# Mutating a minibinder against a phage methyltransferase domain protein

The target was a methyltransferase domain containing protein from an uncultured Caudovirales phage.

Target sequence: MTLREIIAKYDINGHEKDGGTDKDTFHSYIELYEQLLAPFVDKAITLVEIGIQYGGSMLLWQDYLPKAQFIFVDNVNCISPRILDHLDPSRTSLLFQDAYSEISANAVSRIADSGLPGGIDFIIDDGPHTLQSQIDFLRLYLPSLNKGGVALIEDVQDVQWFAHLEWEVKNAGSEFALEFAFERVDLRHVKGRYDDLVFVVKRL

Starting binder: RRRRRMTPEEREEEEREEEKQELQAEINILFIEAARLAREKGDKEALKEVIKLMKMYLRHPGEGDEELLEKLEELLERLRQ

Predicted complex (target, then binder):
Amino acid sequence: MTLREIIAKYDINGHEKDGGTDKDTFHSYIELYEQLLAPFVDKAITLVEIGIQYGGSMLLWQDYLPKAQFIFVDNVNCISPRILDHLDPSRTSLLFQDAYSEISANAVSRIADSGLPGGIDFIIDDGPHTLQSQIDFLRLYLPSLNKGGVALIEDVQDVQWFAHLEWEVKNAGSEFALEFAFERVDLRHVKGRYDDLVFVVKRL
Amino acid sequence: RRRRRMTPEEREEEEREEEKQELQAEINILFIEAARLAREKGDKEALKEVIKLMKMYLRHPGEGDEELLEKLEELLERLRQ
């Protein structure tokens, strides 16, 4: 089932839907996510998403990745009851706290390490979209990324931020003796949105 | 993190918040372990109990977390025998 078919299945396209994901703008991100997630579709992996708001994206990942375990983090619980009715509790971990702290990053790492095979295979920053939060995301979570894993930052607000994010990836690689590749994904021409900028990091 | 300018009251509130966060982490870790052990042992009644507790947590996070932790620990003790 494609990501677009899952969005239609749950009627979660847009904020006007009960529990809908703001990823109705995903028409510019859907192909990117399908490309990046393709290696993981049938694997027992851990996917982490920071920033779930009303919860629609949880159903998106749950159905797209039938063997995955999930860790979702948000400051507040705004999850629609309709979304909760569809969640698989045996594959879902939920934290309601500030993701951009060492305590939260440690909690996510510990939860991921309790699953099989351990560690984080795919992690998404869909949080407050500030430069500092995106820098903190990389600093705090890249050390827990498994070899072959992907970290992705949605909605980079300015192309000039990419240089700061790349610097942070290089710092993490040096500090922890890890190797990372990164890519700037500029999709602003697709829908004309100034913040359709994505930063992708892969652990080699 | 530097905290040398915090008042004692601010430090106490931060410690309480940290304790709440650690409780959430522990609960989620115990859910994973209990579900895994129940499946490994083929204990369908234990697995149903884990799923019931997970559903309670997902609907009411932060409410009764200490009682939930105790139930999970008791279930795990039984599963490890």

However plausible they look, the structures and binding effects below are computed predictions, not measurements.

## Both helices and the target's strands and loops

Step 1: carrying Glu22Asn/Tyr57Lys, the binder was predicted to bind much like the starting design, which remained the incumbent, the best design so far and the base for the next mutations. On helix 1, Asn22 gave up a salt bridge to target Arg110. On helix 2, Lys57 lost the tyrosine's packing against target Leu94 and its hydrogen bond to that backbone. New contacts from binder Gln24 to target Leu95 and Gln97 may have compensated.

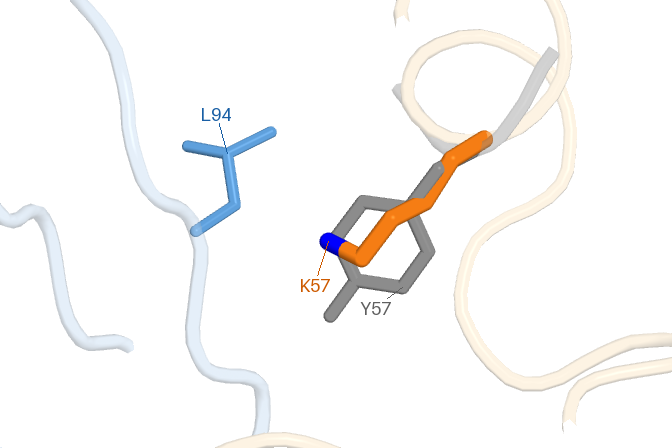
Tyr57Lys beside target Leu94, with the old side chain gray, the new one orange and target residues blue. These views use one predicted model apiece and draw its polar contacts as dashes; the discussion ignores those that don't recur across predictions.

Step 2: against the incumbent, Leu30Val/Phe31Asn was predicted to improve binding, and both mutations were kept. Neither original helix 1 residue touched the target steadily, nor did Val30, but Asn31 hydrogen-bonded to the backbone of target Pro89. A small amide may have suited this loop better than a bulky ring, though neither mutation was tested alone.

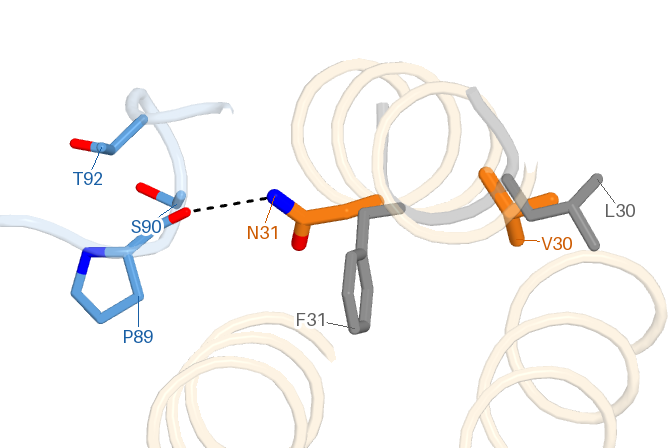
Leu30Val/Phe31Asn with target Pro89, Ser90 and Thr92.

Step 3: for Ala25Arg/Ile32Leu, modelled association was on par with the incumbent, which stayed. Arg25 retained contact with target Ala107 but brought a like charge near target Arg110, whose salt bridge to binder Glu22 disappeared. Leu32 traded target Gln69 and Ser114 for Arg91. Charge pairing here apparently counted for little.

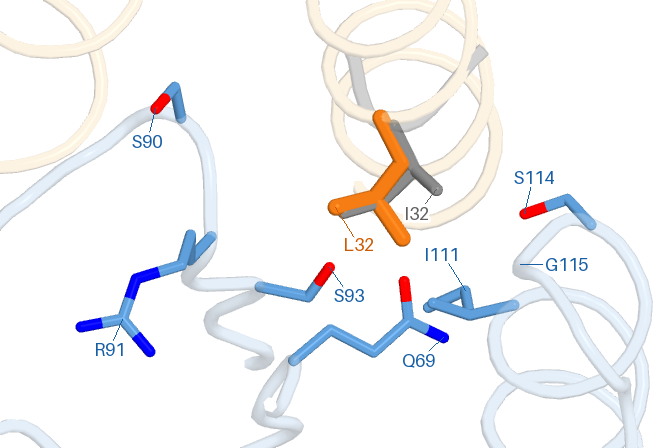
Ile32Leu among target Gln69, Arg91 and Ser114.

Step 4: the Gln24Lys/Ile51Val variant was predicted to bind less tightly than the incumbent and was dropped. Gln24 had hydrogen-bonded to the backbone of target Phe96, whereas Lys24 only grazed target Leu95 and Gln97. On helix 2, Val51 preserved contact with target Pro89. Losing an amide suited to the strand's backbone seemed the likelier cause, although the smaller valine could have contributed.

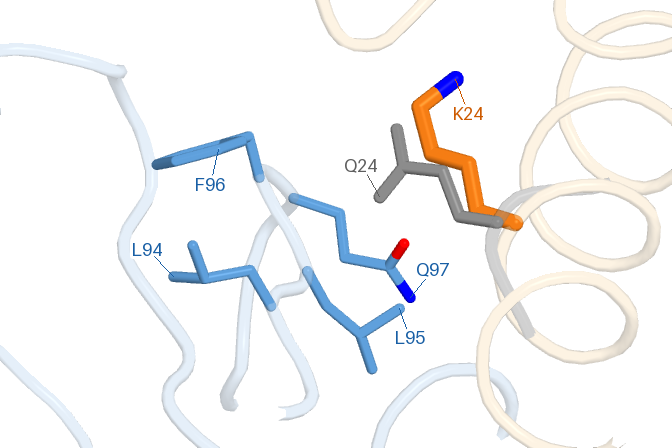
Gln24Lys beside target Leu95, Phe96 and Gln97.

Step 5: carrying Arg36Asn/Leu58Phe, the design was expected to be a stronger binder, and it became the incumbent. Arg36 had rested against target Leu116, which Asn36 merely brushed. Leu58 had contacted target Pro89 and Leu94, and Phe58 added Leu84, Leu87 and Thr92. The ring plausibly covered this largely hydrophobic patch better, but its effect was not separated from that of Asn36.

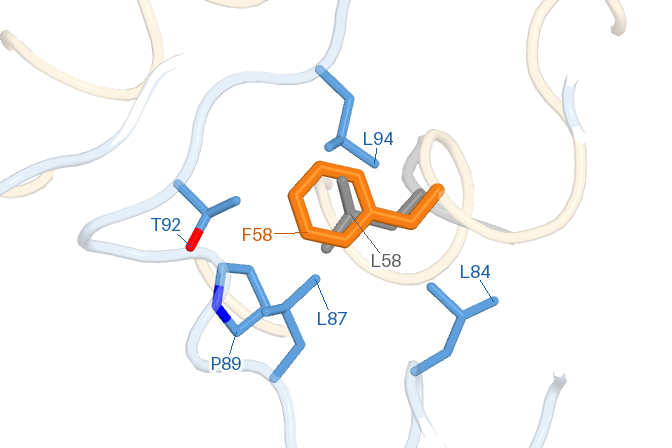
Leu58Phe with target Leu84, Leu87, Pro89, Thr92 and Leu94.

## Along the target helix bearing Ile103 and Arg110

Step 6: Ala25Glu/Ile32Thr was predicted to leave binding unchanged, so the incumbent stood. Glu25 kept contact with target Ala107 and formed a salt bridge to Arg110, while binder Glu22 lost its own, possibly an even exchange. Thr32 settled against target Ser114, which Ile32 had only skimmed in the incumbent.

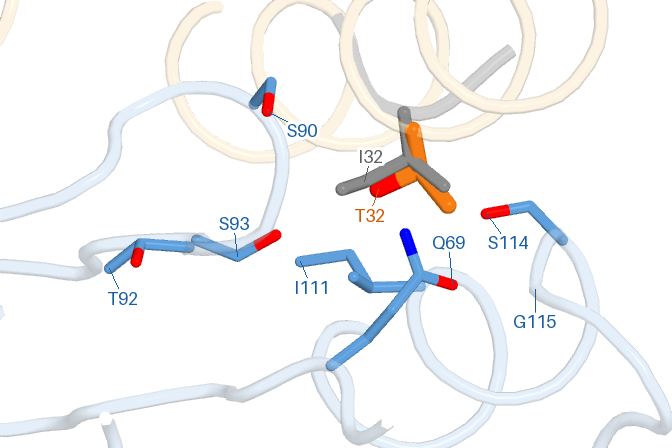
Ile32Thr near target Ser93, Ile111 and Ser114.

Step 7: with Glu18Ala/Pro61Ile, computed association matched the incumbent's, and neither mutation was kept. Ala18 no longer reached target Ile103, while Ile61, in a binder loop, touched target Phe96 as proline had. Binder Tyr57 also lost its hold on target Leu94, perhaps offset by a new hydrogen bond from binder Asn31 to the backbone of target Thr92.

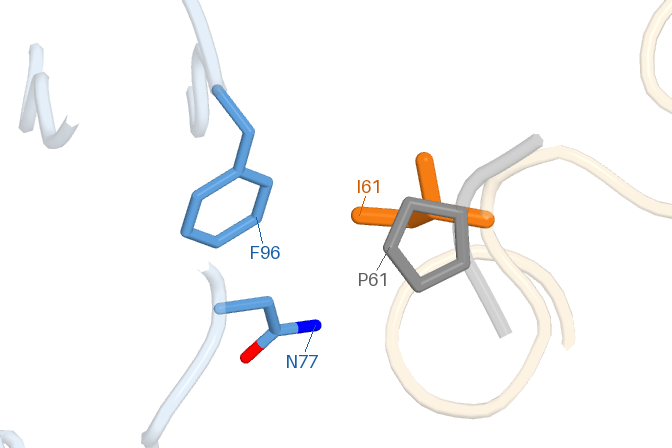
Pro61Ile with target Asn77 and Phe96.

Step 8: the Glu18Gln/Ile29Val variant was predicted to bind about as tightly as the incumbent and was set aside. Gln18 still lay against target Ile103, and Val29 against target Arg110 and Ile111. Those contacts seemed to need neither the glutamate's charge nor the isoleucine's extra carbon.

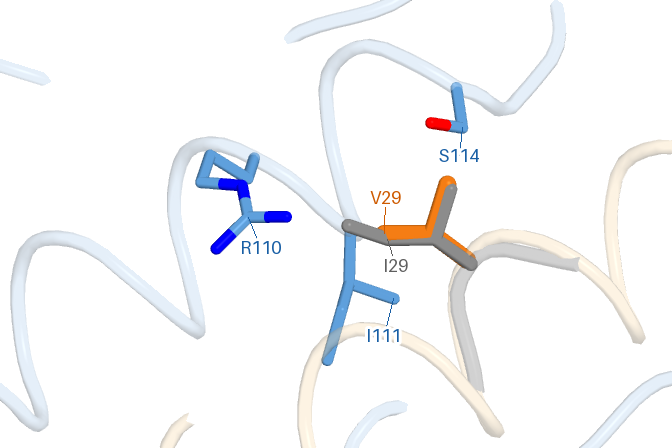
Ile29Val beside target Arg110, Ile111 and Ser114.

Step 9: carrying Glu18Met/Glu22Leu, the binder was no different in predicted affinity, and the incumbent remained. Met18 preserved contact with target Ile103. Leu22 could not form the salt bridge to target Arg110, but binder Glu26, a helical turn away, took it over.

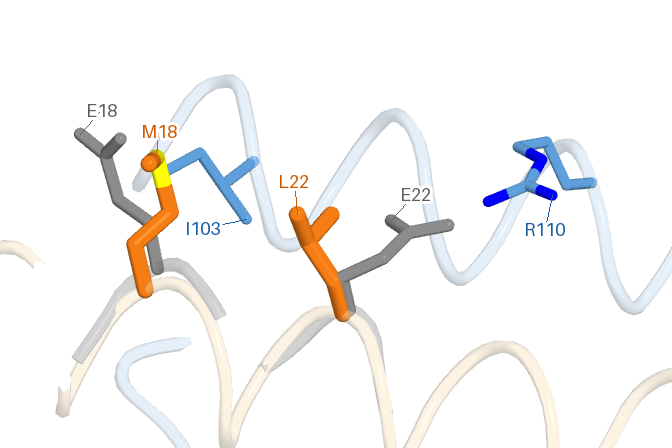
Glu18Met/Glu22Leu with target Ile103 and Arg110.

Step 10: against the incumbent, Ala25Val/Arg59Gln left modelled binding about the same and was not adopted. The larger Val25 reached target Ile111 as well as Ala107. Gln59 lost the arginine's salt bridge to target Asp85 and most of its contact with Leu84, so gains on helix 1 may have balanced losses on helix 2.

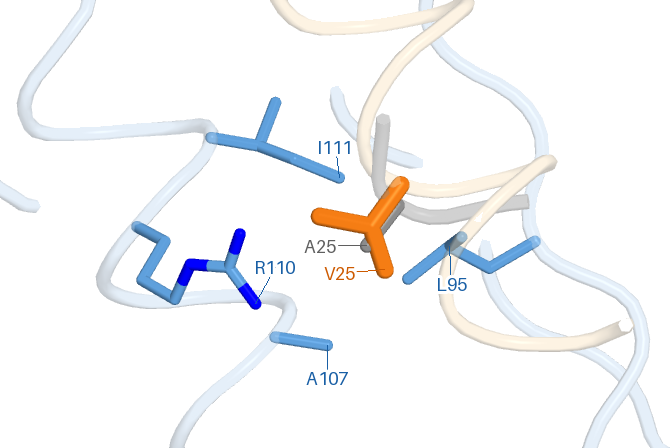
Ala25Val among target Leu95, Ala107, Arg110 and Ile111.

Step 11: for Gln21Tyr/Ile51Met, predicted association was level with the incumbent, which was retained. Tyr21 touched target Gln97 and Ile103, and Met51 touched target Pro89 and Ser90, just as their predecessors had. Neither the aromatic ring nor the more flexible chain found a new partner.

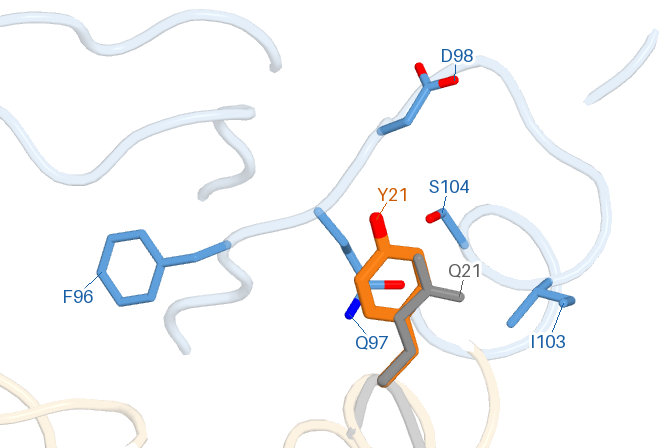
Gln21Tyr near target Gln97 and Ile103.

Step 12: the Glu18Trp/Ile32Asn variant was expected to bind about as tightly as the incumbent and went no further. Trp18 maintained contact with target Ile103. Asn32 replaced glancing contacts with hydrogen bonds to target Ser114 and the Ile111 backbone. Polar groups must shed water to make such bonds, which may explain the lack of gain.

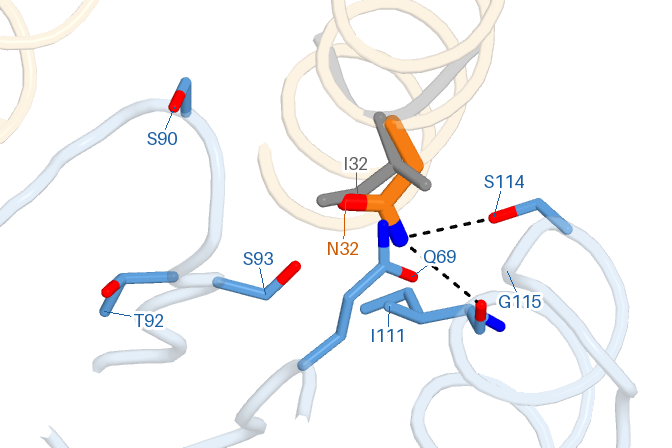
Ile32Asn beside target Ile111 and Ser114.

## The patch around target Pro89

Step 13: carrying Glu22Pro/Phe58Tyr, the design was predicted to be a weaker binder than the incumbent and was discarded. Pro22 lost the salt bridge to target Arg110, though binder Glu26 again stepped in. Tyr58 kept most of the ring's packing and hydrogen-bonded to the backbone of target Thr92. Since Asn22 and Leu22 had been tolerated, the lost charge was an unlikely cause. Proline may have strained helix 1, or the tyrosine hydroxyl may have been costly to bury.

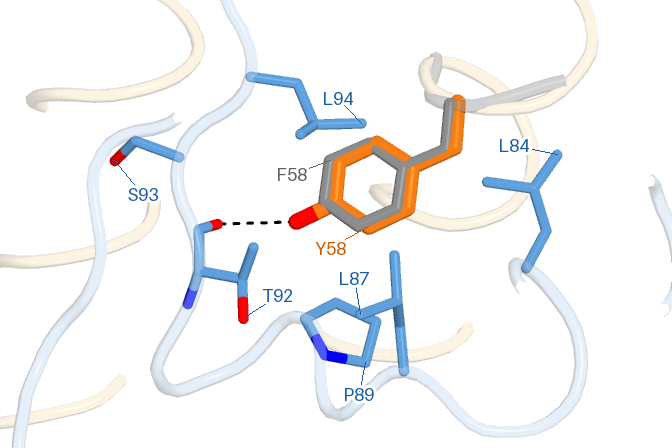
Phe58Tyr with target Leu84, Leu87, Pro89, Thr92 and Leu94.

Step 14: Asn31Gly/Arg59Ala was predicted to leave affinity unchanged, and the incumbent stayed. Gly31 lost the hydrogen bond to target Pro89, and Ala59 lost both target Leu84 and the Asp85 salt bridge. The contacts did not explain this tolerance, which cast doubt on the Asn31 bond as the source of the gain in step 2.

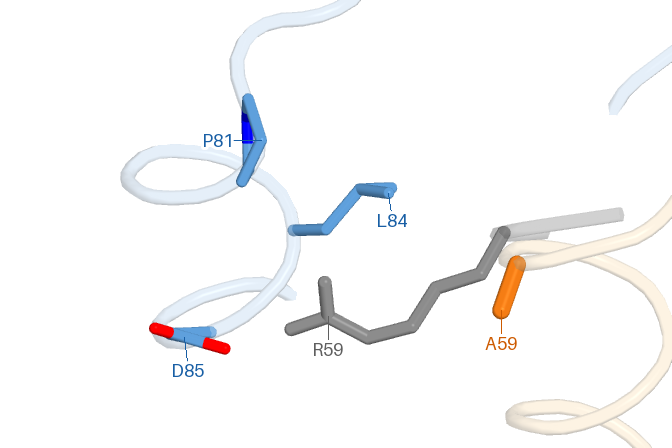
Arg59Ala near target Pro81, Leu84 and Asp85.

## Polar positions along helix 1

Step 15: with Glu18Gln/Asn36Asp, modelled association was on par with the incumbent, and the pair was not kept. Gln18 again preserved contact with target Ile103. Where Asn36 had lightly touched target Ser114 through Leu116, Asp36 hydrogen-bonded to target Gln69, another added polar contact without evident benefit.

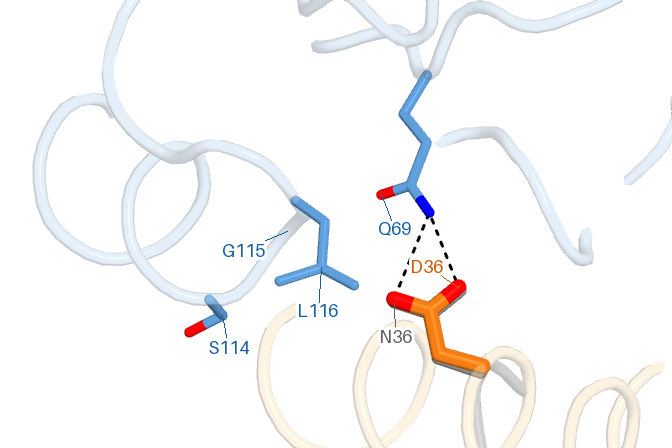
Asn36Asp with target Gln69, Ser114, Gly115 and Leu116.

Step 16: the Gln21Arg/Arg59Met variant was computed to bind about as tightly as the incumbent and did not replace it. Arg21 stayed against target Gln97 and Ile103, adding a hydrogen bond from its own backbone to Gln97. Met59 retained target Leu84 but not the Asp85 salt bridge, which again looked dispensable.

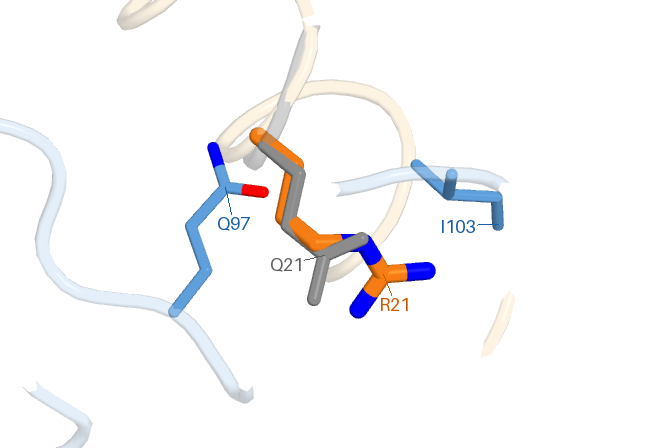
Gln21Arg beside target Gln97 and Ile103.

Step 17: carrying Glu22Gln/Glu33Asp, the binder was predicted to be no different from the incumbent, which stood. Gln22 replaced the salt bridge to target Arg110 with a hydrogen bond, while binder Glu26 supplied the charge pairing. Asp33, like the longer glutamate, hardly reached target Ser114.

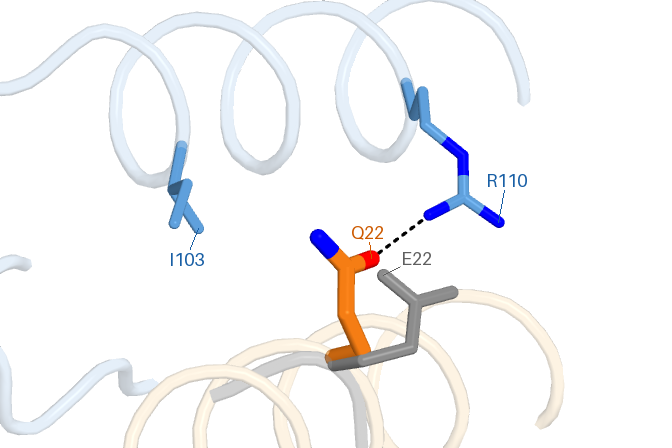
Glu22Gln with target Ile103 and Arg110.

## The whole interface

The best design came from step 5. It carried Leu30Val/Phe31Asn/Arg36Asn/Leu58Phe and was predicted to bind far better than the start, with a confidently modelled interface.

Final binder: RRRRRMTPEEREEEEREEEKQELQAEINIVNIEAANLAREKGDKEALKEVIKLMKMYFRHPGEGDEELLEKLEELLERLRQ

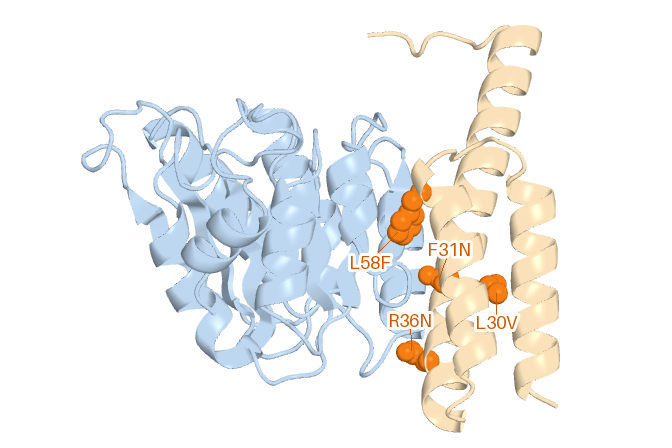
The final complex, with the target pale blue, the binder pale orange and side chains that differ from the start as orange spheres.

On binder helix 2, the predictions favored a nonpolar ring at position 58, facing target Leu84, Leu87, Pro89 and Leu94, with isoleucine or methionine at 51. On helix 1, they favored Gln24 bonding to the target's strand backbone, and a small residue at 31 alongside Val30. Asparagine or aspartate suited position 36. Because mutations came in pairs, these assignments remained inferences. Binder Asn28 and Arg39 also bonded to the target backbone but were never varied.

Binder positions 18, 21, 25, 32 and 59 accepted varied chemistry, and extra hydrogen bonds from 32 or 36 brought no predicted gain. The combinations to avoid were lysine at 24 with valine at 51, and a helical proline at 22 with tyrosine at 58.